Reading the mutations in a minibinder against GstB

The target was glutathione S-transferase GstB from Alphaproteobacteria.

Target sequence: MLKIWGRDTSSNVQKVLWICHELNINFERVDVGGPFGGLDNIEFVKLNPHSKIPVINDNGYVLYESHAILRYLNSKYGKNRFSSDDVKEQSIIDKYMDWVHTELSAYMIPVLIGLIRTPEEKRNFEVINENNLKSENLWEILNFHLNDNKWISRNNFSLADICCGVWAWRRYNLDTRKKDLKNIDRWFKELKQRDSFIKIVMKPLS

Starting minibinder: SDADSADVTVYVYRDPDGRYVYYVFVDSGAGEEIYVFTSPDGSLATVRAVVAEAARRAGVSEIDKFKRWDF

Predicted starting complex, target first:
Amino acid sequence: MLKIWGRDTSSNVQKVLWICHELNINFERVDVGGPFGGLDNIEFVKLNPHSKIPVINDNGYVLYESHAILRYLNSKYGKNRFSSDDVKEQSIIDKYMDWVHTELSAYMIPVLIGLIRTPEEKRNFEVINENNLKSENLWEILNFHLNDNKWISRNNFSLADICCGVWAWRRYNLDTRKKDLKNIDRWFKELKQRDSFIKIVMKPLS
Amino acid sequence: SDADSADVTVYVYRDPDGRYVYYVFVDSGAGEEIYVFTSPDGSLATVRAVVAEAARRAGVSEIDKFKRWDF
Repeated sequence: MLKIWGRDTSSNVQKVLWICHELNINFERVDVGGPFGGLDNIEFVKLNPHSKIPVINDNGYVLYESHAILRYLNSKYGKNRFSSDDVKEQSIIDKYMDWVHTELSAYMIPVLIGLIRTPEEKRNFEVINENNLKSENLWEILNFHLNDNKWISRNNFSLADICCGVWAWRRYNLDTRKKDLKNIDRWFKELKQRDSFIKIVMKPLS
Repeated sequence: SDADSADVTVYVYRDPDGRYVYYVFVDSGAGEEIYVFTSPDGSLATVRAVVAEAARRAGVSEIDKFKRWDF
């Protein structure tokens, strides 16, 4: 039995729930993080000393780091369906999985804090707008990369689309100024055709 | 005299330069105050230190509820 710790509204948890839905993996999920608390609980810290979600336990094997979990599940249960045997294609998948972690989310998070977690009367729109512009510049990089391709790795839906797709939902659901990015719009429309994206990712932001 | 108390919520994320940014929300009877700290260190000890400093700045002597939020 696969067990997953993490609230289902967390972006990093949604990545893991998304691949599970794509692969028809059965699991038990435990609410931890956000309004549920529990991140500082000694029992949880034993599972992940960084006190972050998601964490999985797969028949006694405990693993944390959402992108590592994605690769693990894709390999073990997915026959590597969402990765590539082509070295160059796989390097693109890996690049955007890293890029979303190190670049995009770092600018998206302060916008999320500012608009979703901050009372309206306390919002700092100078900070919000600055970070939003920087995030939109990064979305423009992805827009240029997509060109006329359906998916980030070009022809195939991959782990890169999962990792970036959770943030695409947030981009369109934050009350921010958006650049006109036609390739992102097309890619997002393709994401919205996937049952797993609809069920797992398309939730009110929190 | 009674100690002033508050609920505290902390958001932590890593900026593109690799620094940890802490948003500390202190919600007391006097209202909610937001404090922002940066540190090269993302440890739980640093979380406790920024919470303590935010409480001090807000004039709060007791924390009723503490939550750390994730993304």

Nothing was measured at the bench; all structures and effects on binding were a model's predictions.

The first candidate, Y11D+G29A, was computed against the starting design and came out positive for binding. On the binder's first strand, Y11 had rested against target I113 and R117. Aspartate kept the I113 contact and formed a salt bridge with R117, while binder D70 picked up a backbone hydrogen bond to the same arginine. Binder loop position 29 made no steady contact either way. The new charge pair seemed the likelier cause, though the two mutations were not separated. This candidate became the reference, the design on which further mutations were made and judged.

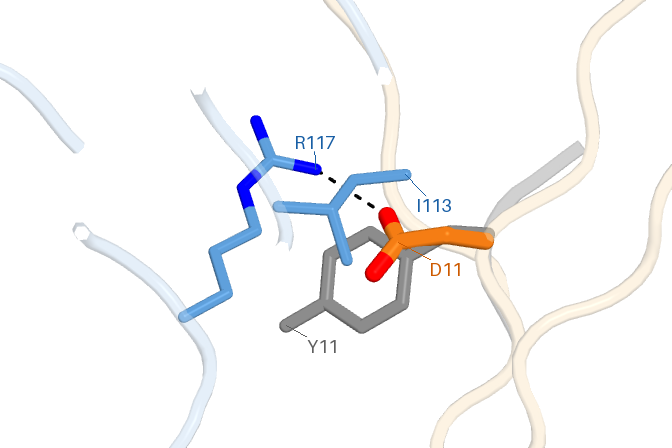
Y11D beside target I113 and R117, with the old side chain in gray, the new one in orange and target residues in blue. The close-ups each come from a single predicted structure, whose polar contacts are dashed; a bond that most other predictions lack is treated as absent in the text.

In the predictions, D70S appeared to compromise binding severely. Binder D70, in the C-terminal loop, had formed a salt bridge with target R7, touched G33 and I53, and hydrogen bonded to the backbone of G34. Serine kept the backbone hydrogen bond to R7 and found another with the I53 backbone, but the salt bridge vanished and the binder shifted on the target. A short, neutral side chain presumably could not anchor the loop against the arginine. The reference kept D70.

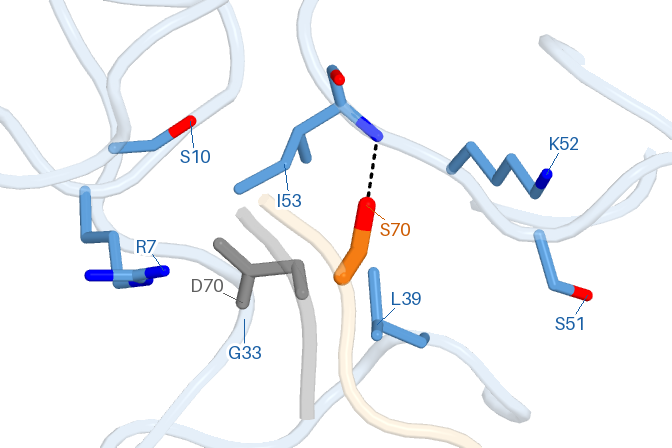
D70S among target residues including R7, G33, K52 and I53.

In this model, F25V appeared to leave the binder worse at binding the target. From the second strand, the phenylalanine ring had reached target I113, R117 and T118, whereas valine only grazed R117. Valine generally suits a strand, but here it was probably too short to span the gap. A new hydrogen bond from binder Y23 to target T118 did not make up the difference, and F25 stayed.

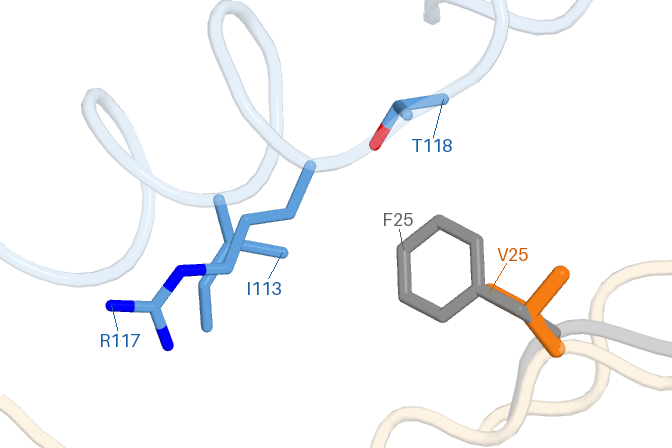
F25V with target I113, R117 and T118.

Next came S43D+W69Y, which tended to leave predicted binding alone. Binder loop position 43 had no lasting contact before or after. At binder position 69, tyrosine lay against target G34, P35 and R117 just as tryptophan had, which suggested that a smaller aromatic ring could cover this patch. Neither mutation was carried forward.

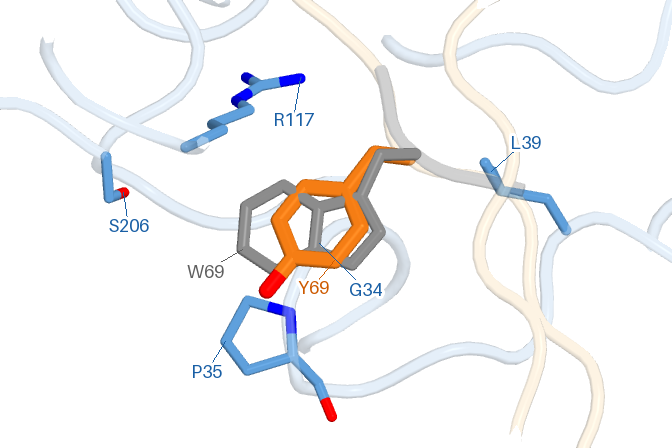
W69Y with target G34, P35, L39, R117 and S206.

As I read the prediction, D11H+D70N was a loss for binding. Histidine still touched target I113 and R117, but offered the arginine a hydrogen bond in place of a salt bridge. Asparagine, close to aspartate in shape but uncharged, kept the backbone hydrogen bond to target R7, lost that salt bridge and settled against target K52. With two charge pairs removed together, the blame could not be divided. The reference was unchanged.

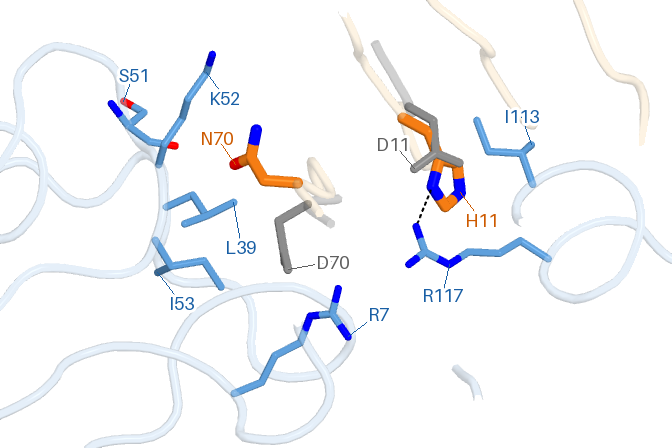
D11H+D70N with target residues including R7, K52, I113 and R117.

Computed against the reference, D11Q was strongly negative for binding and was dropped. Glutamine contacted target I113 and R117 and hydrogen bonded to the latter, so the position remained engaged. I inferred that the negative charge mattered more than polarity alone. The contacts did not explain why this single mutation cost more than the preceding pair.

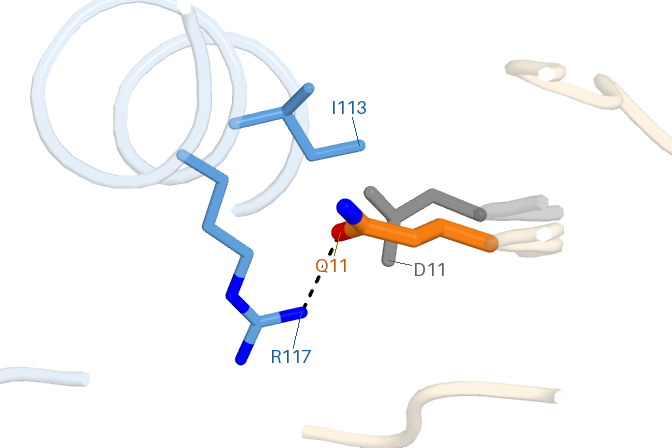
D11Q next to target I113 and R117.

According to the model, G42D appeared to boost binding. The glycine, in a binder loop, had made no steady contact, and aspartate reached target K52 to form a salt bridge. Elsewhere, binder K67 gained contact with target P35, while binder R68 lost its salt bridge to target D40. Giving an unused loop position a charge opposite to a nearby lysine apparently outweighed that loss. This candidate became the reference.

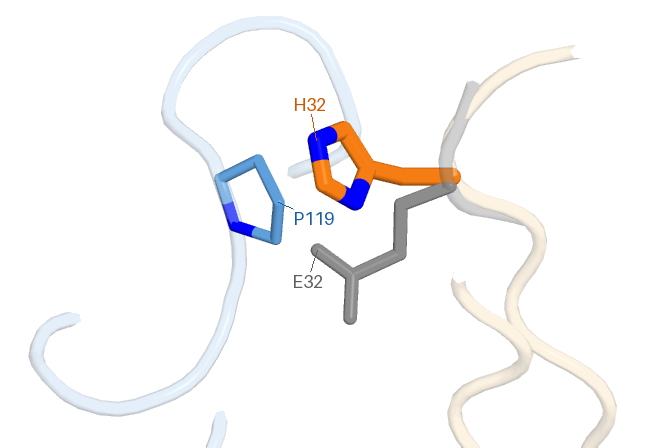

E32H, a separate candidate, beside target P119.That separate candidate, E32H, had been tried just before G42D, against the reference that still held G42, and in this model it appeared to leave the binder no better or worse at binding. On the third strand, histidine touched target P119 and kept the backbone hydrogen bond to target K122, as glutamate had. A backbone bond needs no particular side chain, which may explain the tolerance. E32H was not kept, so the reference going forward carried Y11D+G29A+G42D.



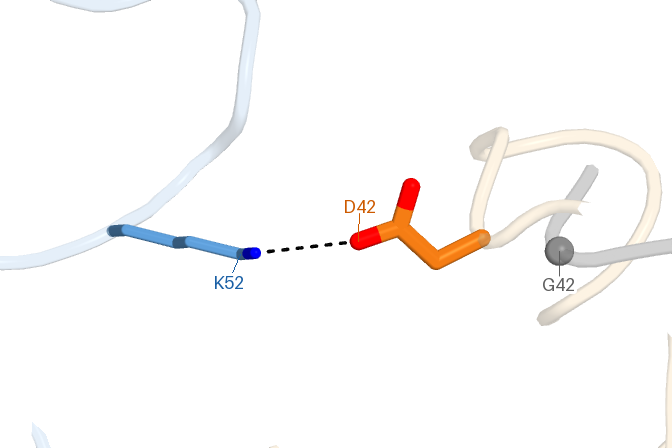
G42D beside target K52.

Then came D11P, which tended to worsen predicted binding sharply. Proline retained contact with target I113 but lost both the contact and the salt bridge with R117. Binder E32 paired with that arginine instead, without rescuing the candidate. Missing charge again fitted the result, and proline, which lacks a backbone NH, may also have disturbed the strand. D11 stayed.

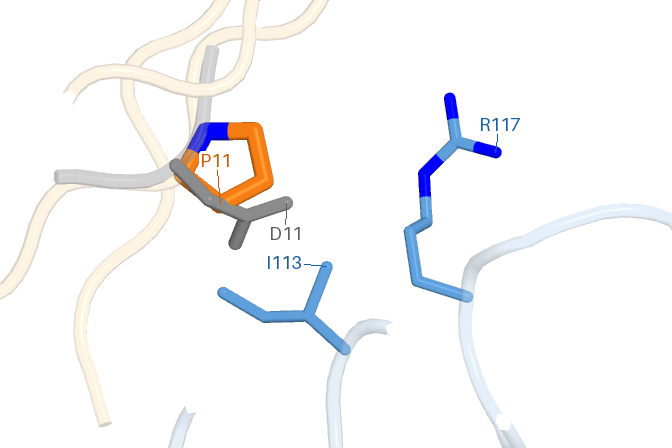
D11P with target I113 and R117.

The way I saw it, F71Y was a predicted loss for binding. The binder's last residue nestled against target I109, L112, I113 and R117, while its backbone hydrogen bonded to target S10 and N12. Tyrosine preserved all of this, so the contacts did not account for the drop. One possibility was the cost of placing a hydroxyl in largely hydrophobic surroundings. The reference kept phenylalanine.

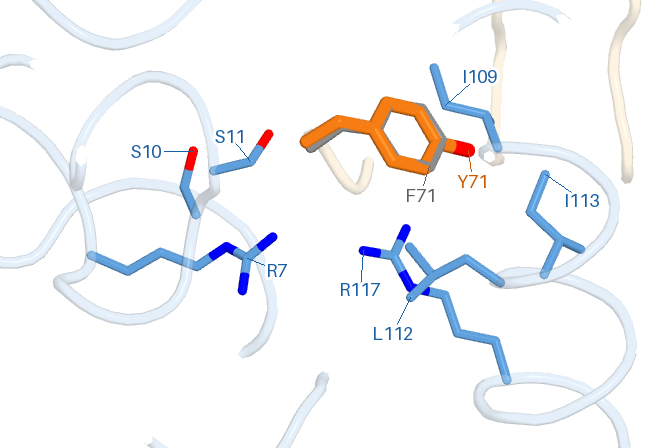
F71Y among target residues including S10, I109, L112, I113 and R117.

Computed against the reference, L44A+W69Y was flat for binding. L44, in the binder's helix, had only brushed target D40 and S51, so alanine had little to lose. Tyrosine at binder position 69 held on to target G34, P35 and R117 while giving up R7 and S206. Those last two contacts looked dispensable, at least in this pairing. Neither mutation was adopted.

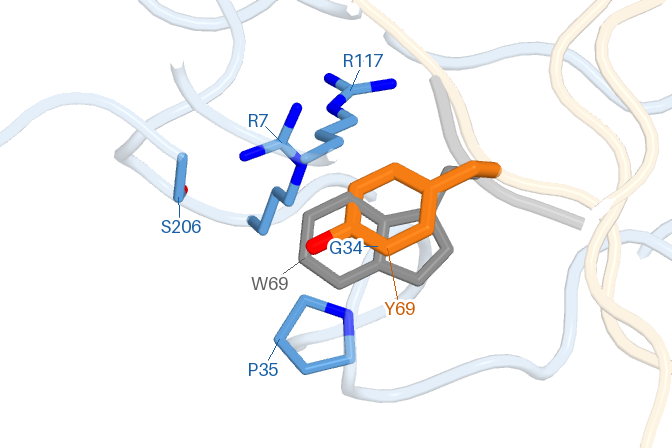
W69Y with target R7, G34, P35, R117 and S206.

In the predictions, Y13E+F71M appeared to compromise binding badly. Binder Y13, on the first strand, had covered target I109, P110 and I113, and binder F71 had shared much of that hydrophobic surface. With both rings gone, the model could not place the binder reliably, so no new contacts could be trusted. Lost hydrophobic coverage was a plausible cause, but this candidate could not distinguish the two mutations. It was discarded.

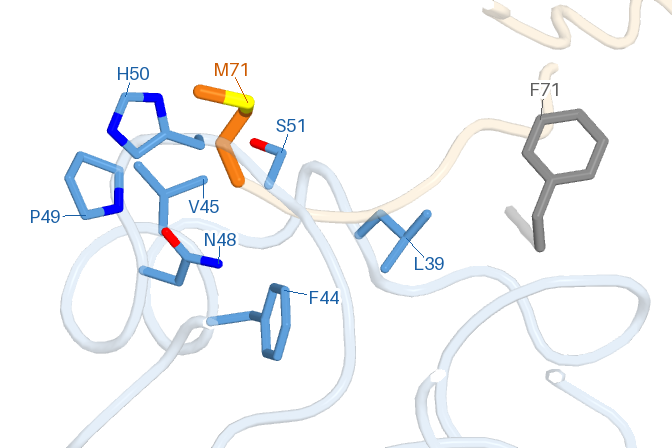
F71M, with the variant laid onto the earlier design's pose, and target residues including L39, F44, H50 and S51.

In this model, E32D appeared to leave the binder about equally good at binding the target. The shorter acid kept the backbone hydrogen bond to target K122, lost contact with P119 and sat near the like charge of target E121. Neither change carried an evident cost, consistent with a forgiving position. The reference stayed as it was.

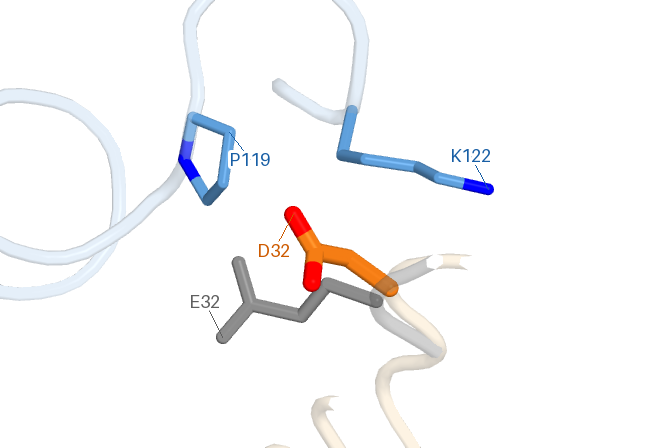
E32D with target P119 and K122.

The same position then received E32L, which tended to improve predicted binding. Leucine preserved the P119 contact and the backbone hydrogen bond to target K122, and also leaned against K122 itself. Binder R68 regained its salt bridge with target D40. Lysine has a long hydrocarbon stem beneath its charge, and together with proline it can offer a small nonpolar surface. Since histidine had removed the acid without benefit, the gain more likely came from leucine's fit. This candidate became the reference.

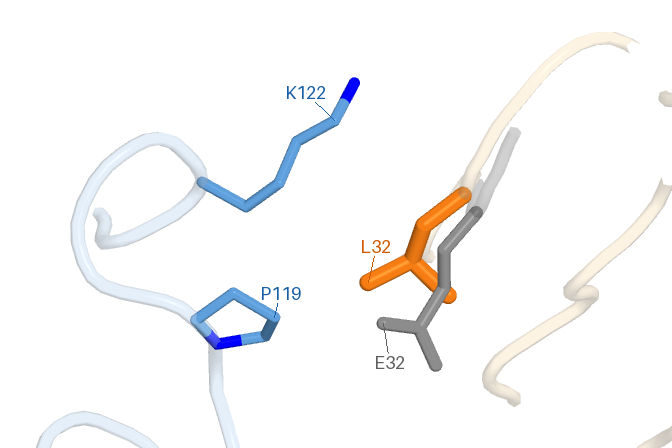
E32L with target P119 and K122.

As I read the prediction, Y13E on its own was a large loss for binding. Replacing the ring that had lain across target I109, P110 and I113 left the model with no dependable placement for the binder. A carboxylate is costly to strip of water and probably found little compensation on this nonpolar patch. Y13E could therefore have sufficed for the earlier loss with Y13E+F71M, leaving the effect of methionine unknown. Y13 was retained.

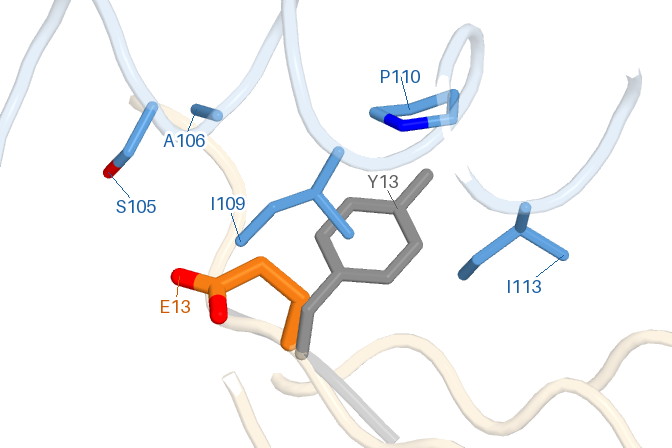
Y13E with target S105, A106, I109, P110 and I113.

The best design overall carried Y11D+G29A+E32L+G42D. It was predicted to bind far better than the starting design, with a confidently modelled interface.

Final minibinder: SDADSADVTVDVYRDPDGRYVYYVFVDSAAGLEIYVFTSPDDSLATVRAVVAEAARRAGVSEIDKFKRWDF

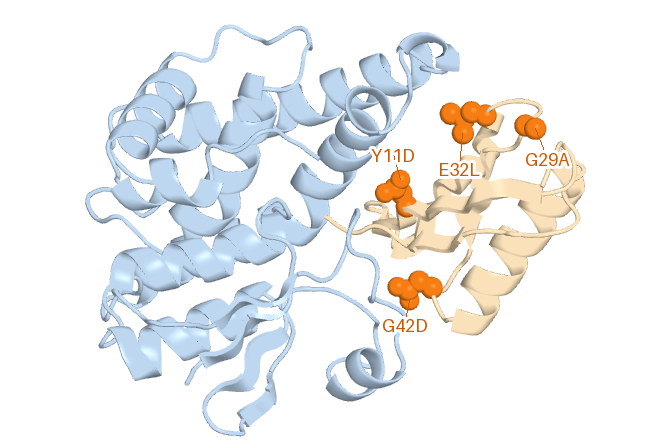
The whole final complex, with the target in pale blue, the binder in pale orange and side chains that differ from the start as orange spheres.

Taken together, the predictions favored a binder that covered the target's hydrophobic helical patch with aromatic rings and met its basic residues with acids. Binder Y13, F25 and F71 supplied the rings around target I113. Aspartates at binder positions 11, 42 and 70 paired with target R117, K52 and R7, respectively. Leucine was the preferred residue among those tried at binder position 32, against target P119 and K122, while position 69 appeared to accept tryptophan or tyrosine, though only paired mutations tested that.

The predictions argued against removing the negative charge at binder position 11 or 70, placing an acid at 13, shrinking 25 to valine or adding a hydroxyl to the ring at 71. Where an acid faced a target arginine, none of the neutral replacements tried was predicted to do as well, even when it kept a hydrogen bond.